The target was a bacterial transcriptional regulator of the Rrf2 family, from the Terrabacteria group. Its binding site combined a helical surface with neighbouring strands and the loop between them, and the starting design was a 68-residue minibinder.

Target sequence: MRLSRNAHYAIRTVLDLSQRGRGRSAEIAERQGIPPAYMAKVVQGLSRAGILRTYRGTHGGVQLARSPGAVTLRDVVEASEGPFAINLCAAWGDCPCAQPCPVRATLARVQATLERELAGVTVADLAADAAGLSRGQGAR

Starting binder: SIPEILNMMVAETFFKQRFGEEGYEEDEEYDRKFDEMFDLLEEVEESGGEDEEVIRRLLEIMIDIVNN

Folding the sequences together gives this model.
Amino acid sequence: MRLSRNAHYAIRTVLDLSQRGRGRSAEIAERQGIPPAYMAKVVQGLSRAGILRTYRGTHGGVQLARSPGAVTLRDVVEASEGPFAINLCAAWGDCPCAQPCPVRATLARVQATLERELAGVTVADLAADAAGLSRGQGAR
Amino acid sequence: SIPEILNMMVAETFFKQRFGEEGYEEDEEYDRKFDEMFDLLEEVEESGGEDEEVIRRLLEIMIDIVNN
């Protein structure tokens, strides 16, 4: 199990926007080291989910459609990955374990915990952590 | 390399159609075409650019997006 590359890039994109405001997709991609097509996929996914607003034309670009405090990491990950699913039974549509299955039950609990943790972190929280790290000069 | 070139072409196709001149408005059919384009690019990258059929399908969808 792993977050996809696209989810990783999406998180970096929303963090960049929370810190810098409106920006052009190509500039964000360059700053964050995001390959162009992955940036395109990120923009589409986040826009479709209502996390980004897009503007056309020479002065266009992207910005957060909602306050950074209203956007969670879960929102960003689901916009990029689709609904969270870590067990294969959901992917197959026909579960091979029709009996009560301790593996499915355990994975469901793990998934619920992960979803809760991701929903507990906002983009604003990430931005605050980033600012603290940048000012993380030596306390005495 | 071929996957890197196609990556750039996919990005240009998307951004020109999404952010360029009035090529289209936000549209569920175009969103499906973009999703297909991105899925095909992923297949190209996974094959290292050696699956010519996938490349041909990717070029076809990009042309369809630009022309329709």

All structures and binding outcomes here were predicted, with no experiments behind them. Each variant was made from the best design so far, called the reference, and compared with it. Mutations were always in the binder.

## Variant 1: Asp35 to Pro

Asp35, in the binder's second helix, formed a salt bridge with target Arg48. Proline left the design a weaker predicted binder, with no reliable placement on the target. It removed the charge and may also have distorted the helix.

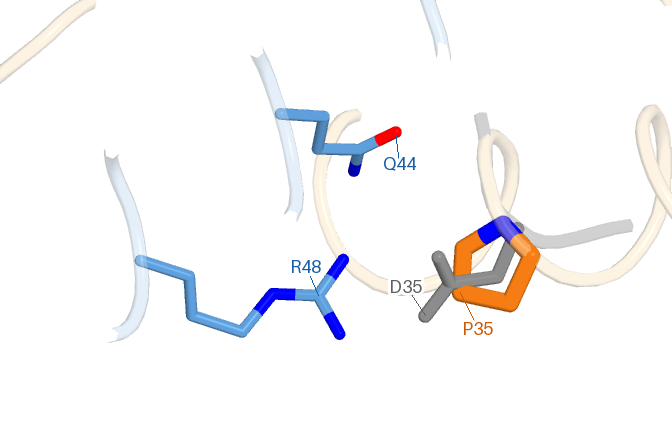
Asp35 to Pro overlaid near target Gln44 and Arg48, with the old side chain gray, the new one orange and target residues blue. These views use one predicted model apiece and draw its polar contacts as dashes; the text follows the consensus of the predictions, so the two can differ.

## Variant 2: Phe15 to Met, Glu21 to Arg

Phe15, in the first helix, rested against target Ser25, Met39 and Ala40, while loop residue Glu21 had no steady partner. With both swapped, the binder ended up weaker in the prediction. Its pose was uncertain, and either mutation could have been responsible.

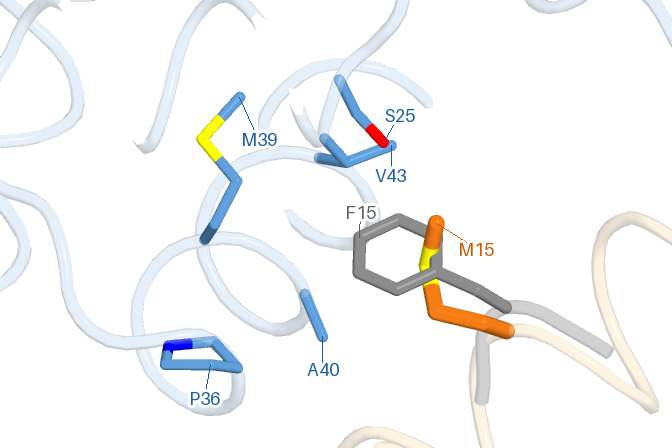
Phe15 to Met near target Ser25, Met39 and Ala40.

## Variant 3: Glu45 to Val

Glu45, in the second helix, hydrogen-bonded to target Tyr38. The valine variant was predicted to bind less strongly than the reference. No dependable pose emerged, but valine's side chain cannot make that bond, a plausible cause.

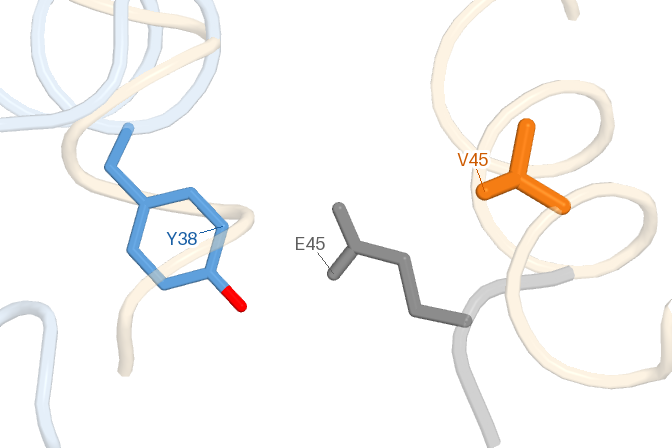
Glu45 to Val overlaid beside target Tyr38.

## Variant 4: Phe14 to Tyr, Phe19 to Leu, Gly23 to Gln, Phe34 to Tyr

In the first helix, Phe14 touched target Ala40, Val43 and Gln44, while Phe19 met target Val43, Thr54, Tyr55 and Val62. Gly23 grazed target Arg56, and Phe34 leaned on target Gln44. Per the model, the combination probably impaired recognition. The binder could not be placed confidently, and no single mutation could be blamed.

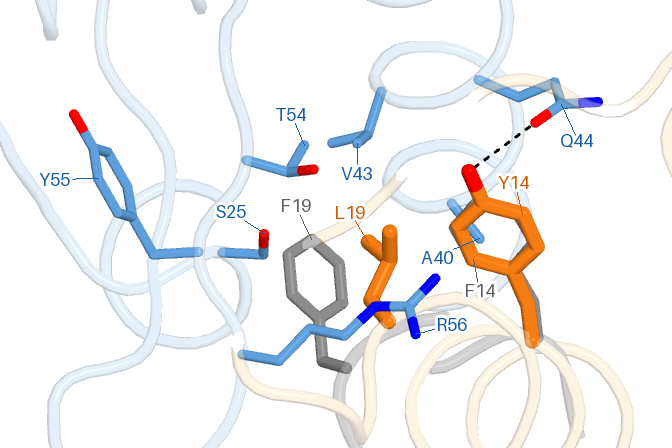
Phe19 to Leu and Phe14 to Tyr near target Val43, Gln44 and Thr54.

## Variant 5: Glu21 to Asn

Glu21 sat in the binder's loop without a lasting target contact. Put simply, asparagine made the modelled binder stick less tightly. The pose was unresolved, and the contacts offered no explanation.

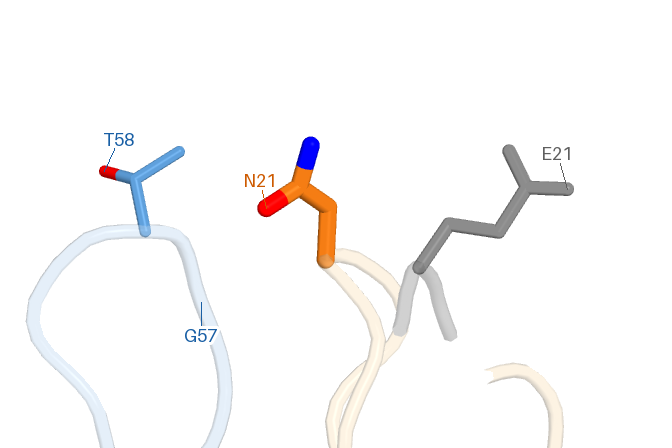
Glu21 to Asn overlaid near target Gly57 and Thr58.

## Variant 6: Leu41 to Phe

Leu41, in the second helix, only brushed target Ala37. Phenylalanine made the design a stronger predicted binder, and it became the reference. The ring lay against target Ala37 and Tyr38, probably covering surface that leucine could not reach. Binder Glu42 also gained a salt bridge to target Lys41, and binder Glu45 settled against target Tyr38.

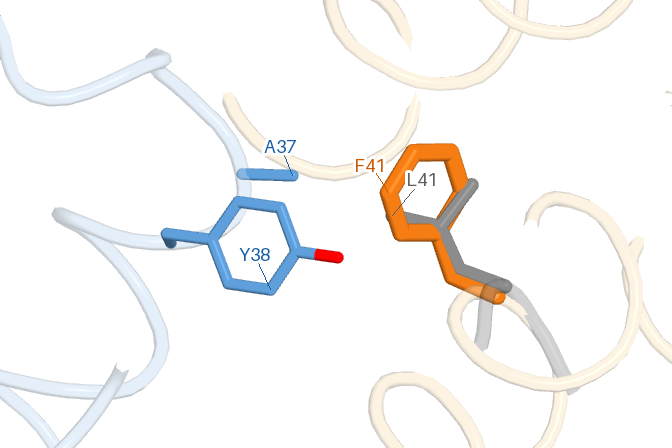
Leu41 to Phe beside target Ala37 and Tyr38.

## Variant 7: Phe14 to Tyr

Phe14 lay against target Ala40, Val43 and Gln44. With tyrosine swapped in, predicted binding ended up stronger, and the mutation was kept. The ring retained its contacts and added hydrogen bonds to the side chain and backbone of target Gln44, the likely source of the gain. Its companions in variant 4 may have masked this benefit.

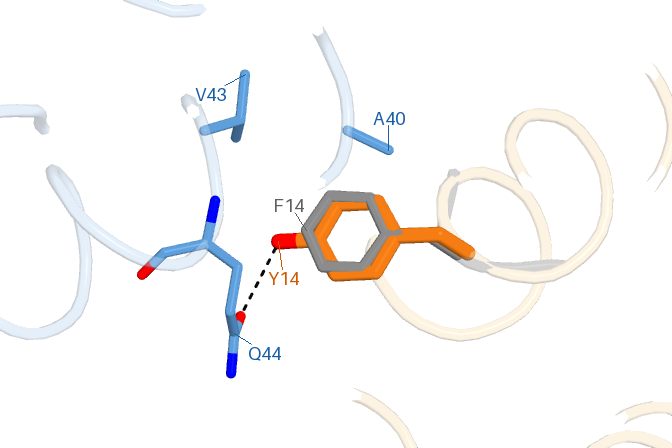
Phe14 to Tyr beside target Ala40, Val43 and Gln44.

## Variant 8: Asn7 to Ser

Asn7, in the first helix, touched target Ala37 and hydrogen-bonded to its backbone. The serine variant was computed to bind far less strongly than the reference and had no trustworthy pose. The shorter side chain may have held target Ala37 poorly in this particular sequence.

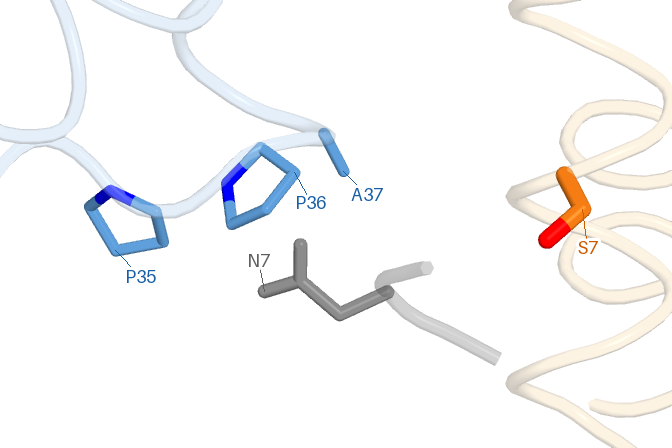
Asn7 to Ser overlaid near target Pro35, Pro36 and Ala37.

## Variant 9: Asn7 to Ser, Gln17 to Val, Gly23 to Glu, Asp35 to Trp

Asn7 bonded to target Ala37, Gln17 had no steady partner, Gly23 skimmed target Arg56, and Asp35 paired with target Arg48. According to the model, these mutations together probably enhanced recognition, and all were carried forward.

Ser7 hydrogen-bonded to the backbone of target Ala37, Val17 remained unengaged, and Glu23 formed a salt bridge with target Arg56. Trp35 spread over target Lys41, Gln44 and Gly45, where glycine's lack of a side chain can leave room for a broad ring. The other mutations apparently offset or removed serine's earlier cost, though none was isolated.

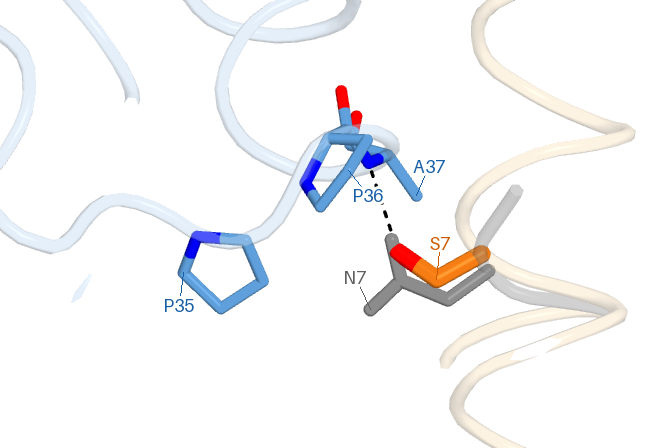
Asn7 to Ser near target Pro35, Pro36 and Ala37.

## Variant 10: Phe38 to His

Phe38, in the second helix, covered target Ala40, Lys41 and Gln44. In short, histidine made the binder stick far less tightly in the prediction, with no clear pose. A smaller, more polar ring probably suited the alanine and the carbon stretches of its neighbours less well.

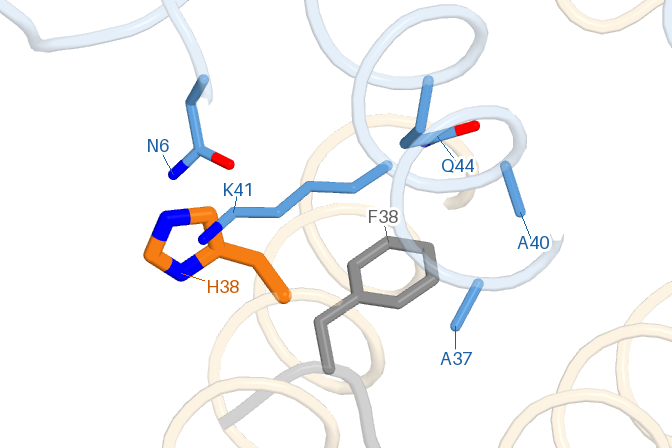
Phe38 to His overlaid near target Ala40, Lys41 and Gln44.

## Variant 11: Met8 to Asn, Phe15 to Tyr

Met8 grazed target Pro36, and Phe15 now touched target Ser25, Ala40, Val43, His59 and Gly60. The mutations left the design a stronger predicted binder, making it the reference. Asn8 still only grazed the proline, Tyr15 kept the ring's contacts except target Val43, and binder Glu23 lost its salt bridge. These changes did not explain the gain, and neither mutation could be credited alone.

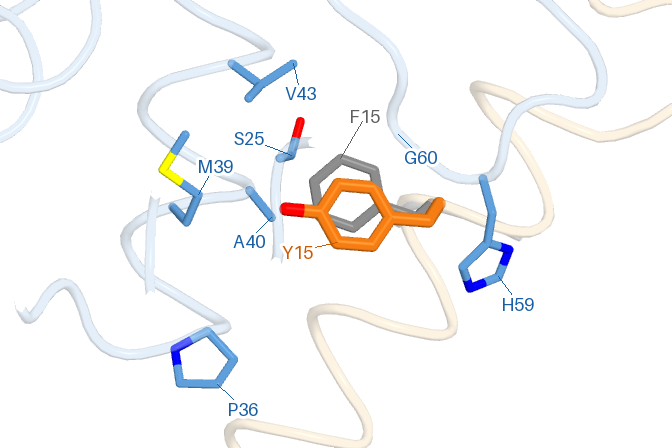
Phe15 to Tyr near target Ser25, Ala40, His59 and Gly60.

## Variant 12: Gly20 to Asn

The backbone of loop residue Gly20 hydrogen-bonded to target Arg56. With asparagine in its place, predicted binding ended up about the same, and the reference stayed. Backbone bonds to target Arg56 and Gly57 disappeared, perhaps balanced by a new hydrogen bond from binder Glu26 to target Ser47.

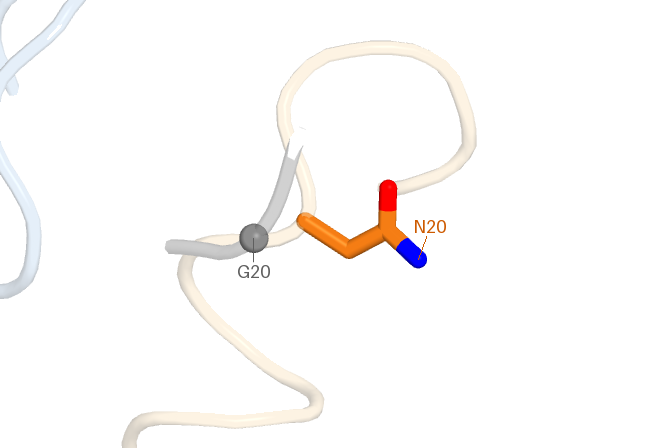
Gly20 to Asn, with no target residue close enough to draw.

## Variant 13: Arg18 to Leu, Phe19 to Gln

Arg18 hydrogen-bonded to target Ser47 and Thr54, while Phe19 nestled among target Val43, Thr54, Gly60, Gly61 and Val62. This variant was expected to bind less strongly than the reference. Leu18 had no steady contact, and Gln19 scarcely reached target Gly57 and Thr58. Lost hydrogen bonds, lost nonpolar packing or both probably caused the decline.

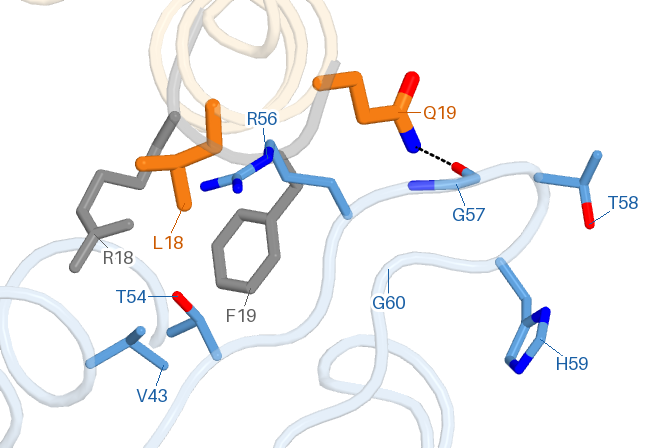
Arg18 to Leu and Phe19 to Gln near target Val43, Thr54 and Gly57.

## Variant 14: Glu26 to Pro

Loop residue Glu26 formed a salt bridge with target Arg48. Per the model, proline probably impaired recognition severely, and no convincing pose remained. Beyond removing the charge, it may have forced the loop into an unsuitable shape.

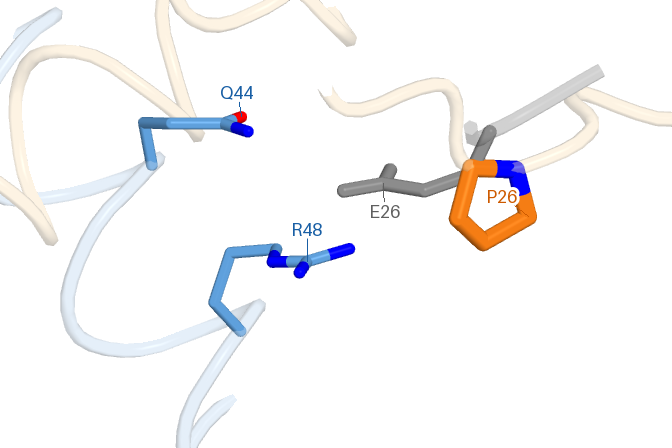
Glu26 to Pro overlaid near target Gln44 and Arg48.

## Variant 15: Phe19 to Leu

Phe19 occupied the patch around target Val43, Thr54 and Val62. Put simply, the modelled binder stuck about as well with leucine, and the reference was unchanged. Leu19 packed only against target Thr54 but preserved the backbone bond to target Gly57, while binder Arg18 gained a hydrogen bond to target Gln44. A ring seemed dispensable here.

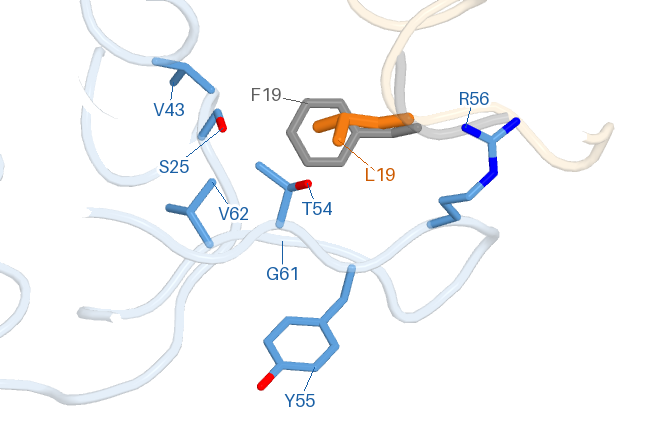
Phe19 to Leu near target Val43, Thr54 and Val62.

## Variant 16: Glu23 to Lys

Glu23 by now made only glancing contact with target Arg56. Lysine left the design a roughly equal predicted binder and was not adopted. It found no steady partner, suggesting that charge at this loop position mattered little.

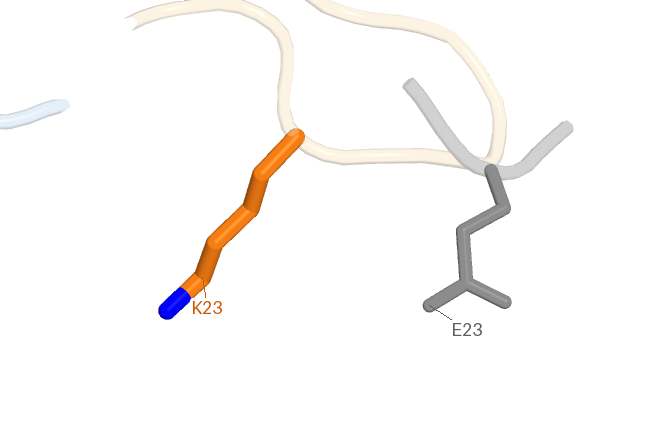
Glu23 to Lys in overlay, with no target residue close enough to draw.

## Variant 17: Phe41 to Leu

Phe41 rested on target Ala37 and Tyr38. With leucine restored, the binder ended up far weaker in the prediction. Leu41 hardly reached target Ala37, binder Ser7 and Val10 lost their holds on that alanine, and binder Glu42 no longer lay against target Tyr38. The ring appeared to support contacts from both helices.

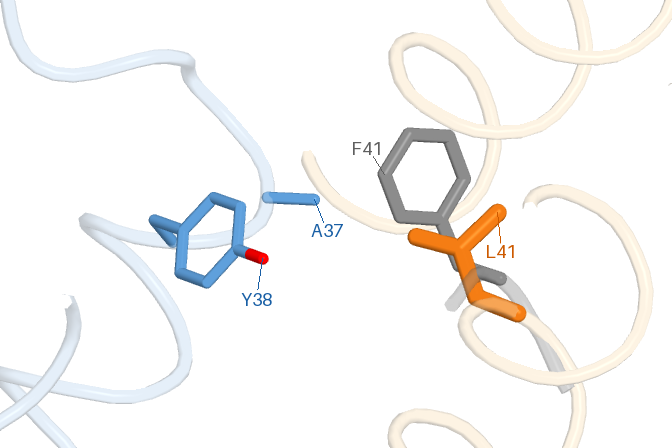
Phe41 to Leu beside target Ala37 and Tyr38.

## Variant 18: Glu26 to His, Phe38 to Leu

Glu26 paired with target Arg48, and Phe38 covered target Ala40, Lys41 and Gln44. The variant was predicted to bind far less strongly than the reference. His26 lost the salt bridge, while Leu38 kept the same neighbours, perhaps fitting them less snugly. Binder Glu45 also lost its hydrogen bond to target Tyr38. Either mutation could have driven the drop.

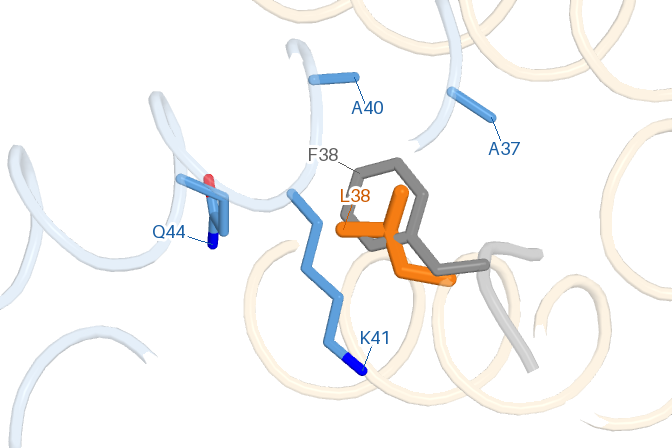
Phe38 to Leu near target Ala40, Lys41 and Gln44.

## Variant 19: Glu23 to Asp

Glu23 lay at the edge of the interface, just brushing target Arg56. Per the model, aspartate probably left recognition intact, and the reference stood. Asp23 made no lasting contact, so shortening the side chain apparently gave up little.

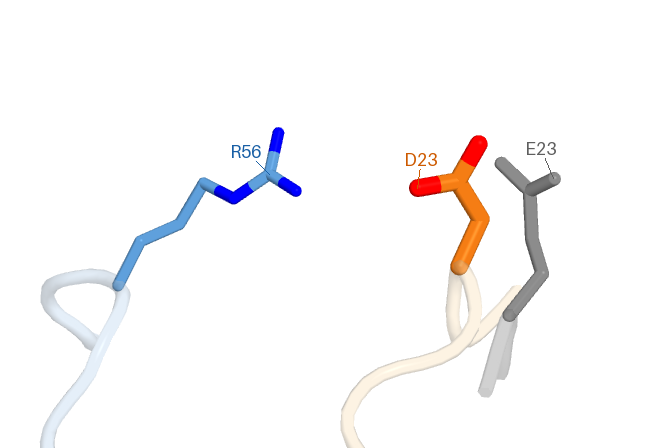
Glu23 to Asp near target Arg56.

## What the target wants

The best design was variant 11, predicted to bind far better than the start and modelled with a confident interface. Its accumulated mutations gave it Ser7, Asn8, Tyr14, Tyr15, Val17, Glu23, Trp35 and Phe41.

Final binder: SIPEILSNMVAETYYKVRFGEEEYEEDEEYDRKFWEMFDLFEEVEESGGEDEEVIRRLLEIMIDIVNN

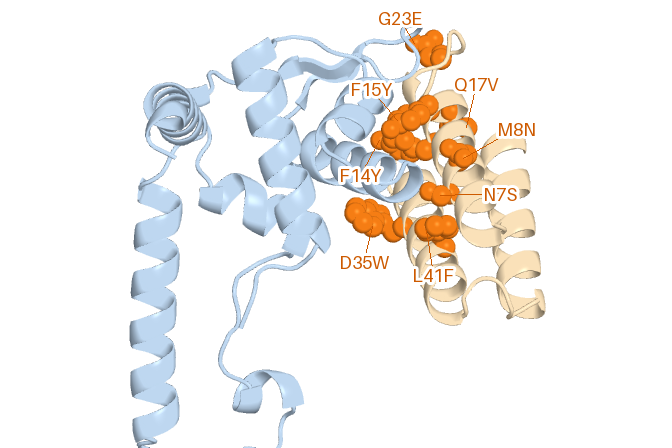
The final complex, with the target pale blue, the binder pale orange and side chains that differ from the start as orange spheres.

The predictions favored aromatic side chains along the target helix from Pro36 to Arg48. The clearest cases were binder Phe41 over target Ala37 and Tyr38, binder Phe38 over target Ala40 and Lys41, and binder Tyr14, which combined packing with hydrogen bonds to target Gln44. Binder Tyr15 and Trp35 fitted this pattern, although both arrived with other mutations.

Around that core, the favored designs kept polar partners: Glu45 for target Tyr38, Glu26 for target Arg48, and Arg18 for target Ser47 and Thr54. Binder position 19 accepted phenylalanine or leucine, and position 23 tolerated either charge.

The predictions argued against proline at binder positions 26 and 35, smaller side chains at 38 and 41, valine at 45 and asparagine at 21. At position 7, they favored a hydrogen bond to the backbone of target Ala37, but accepted serine there only alongside other mutations.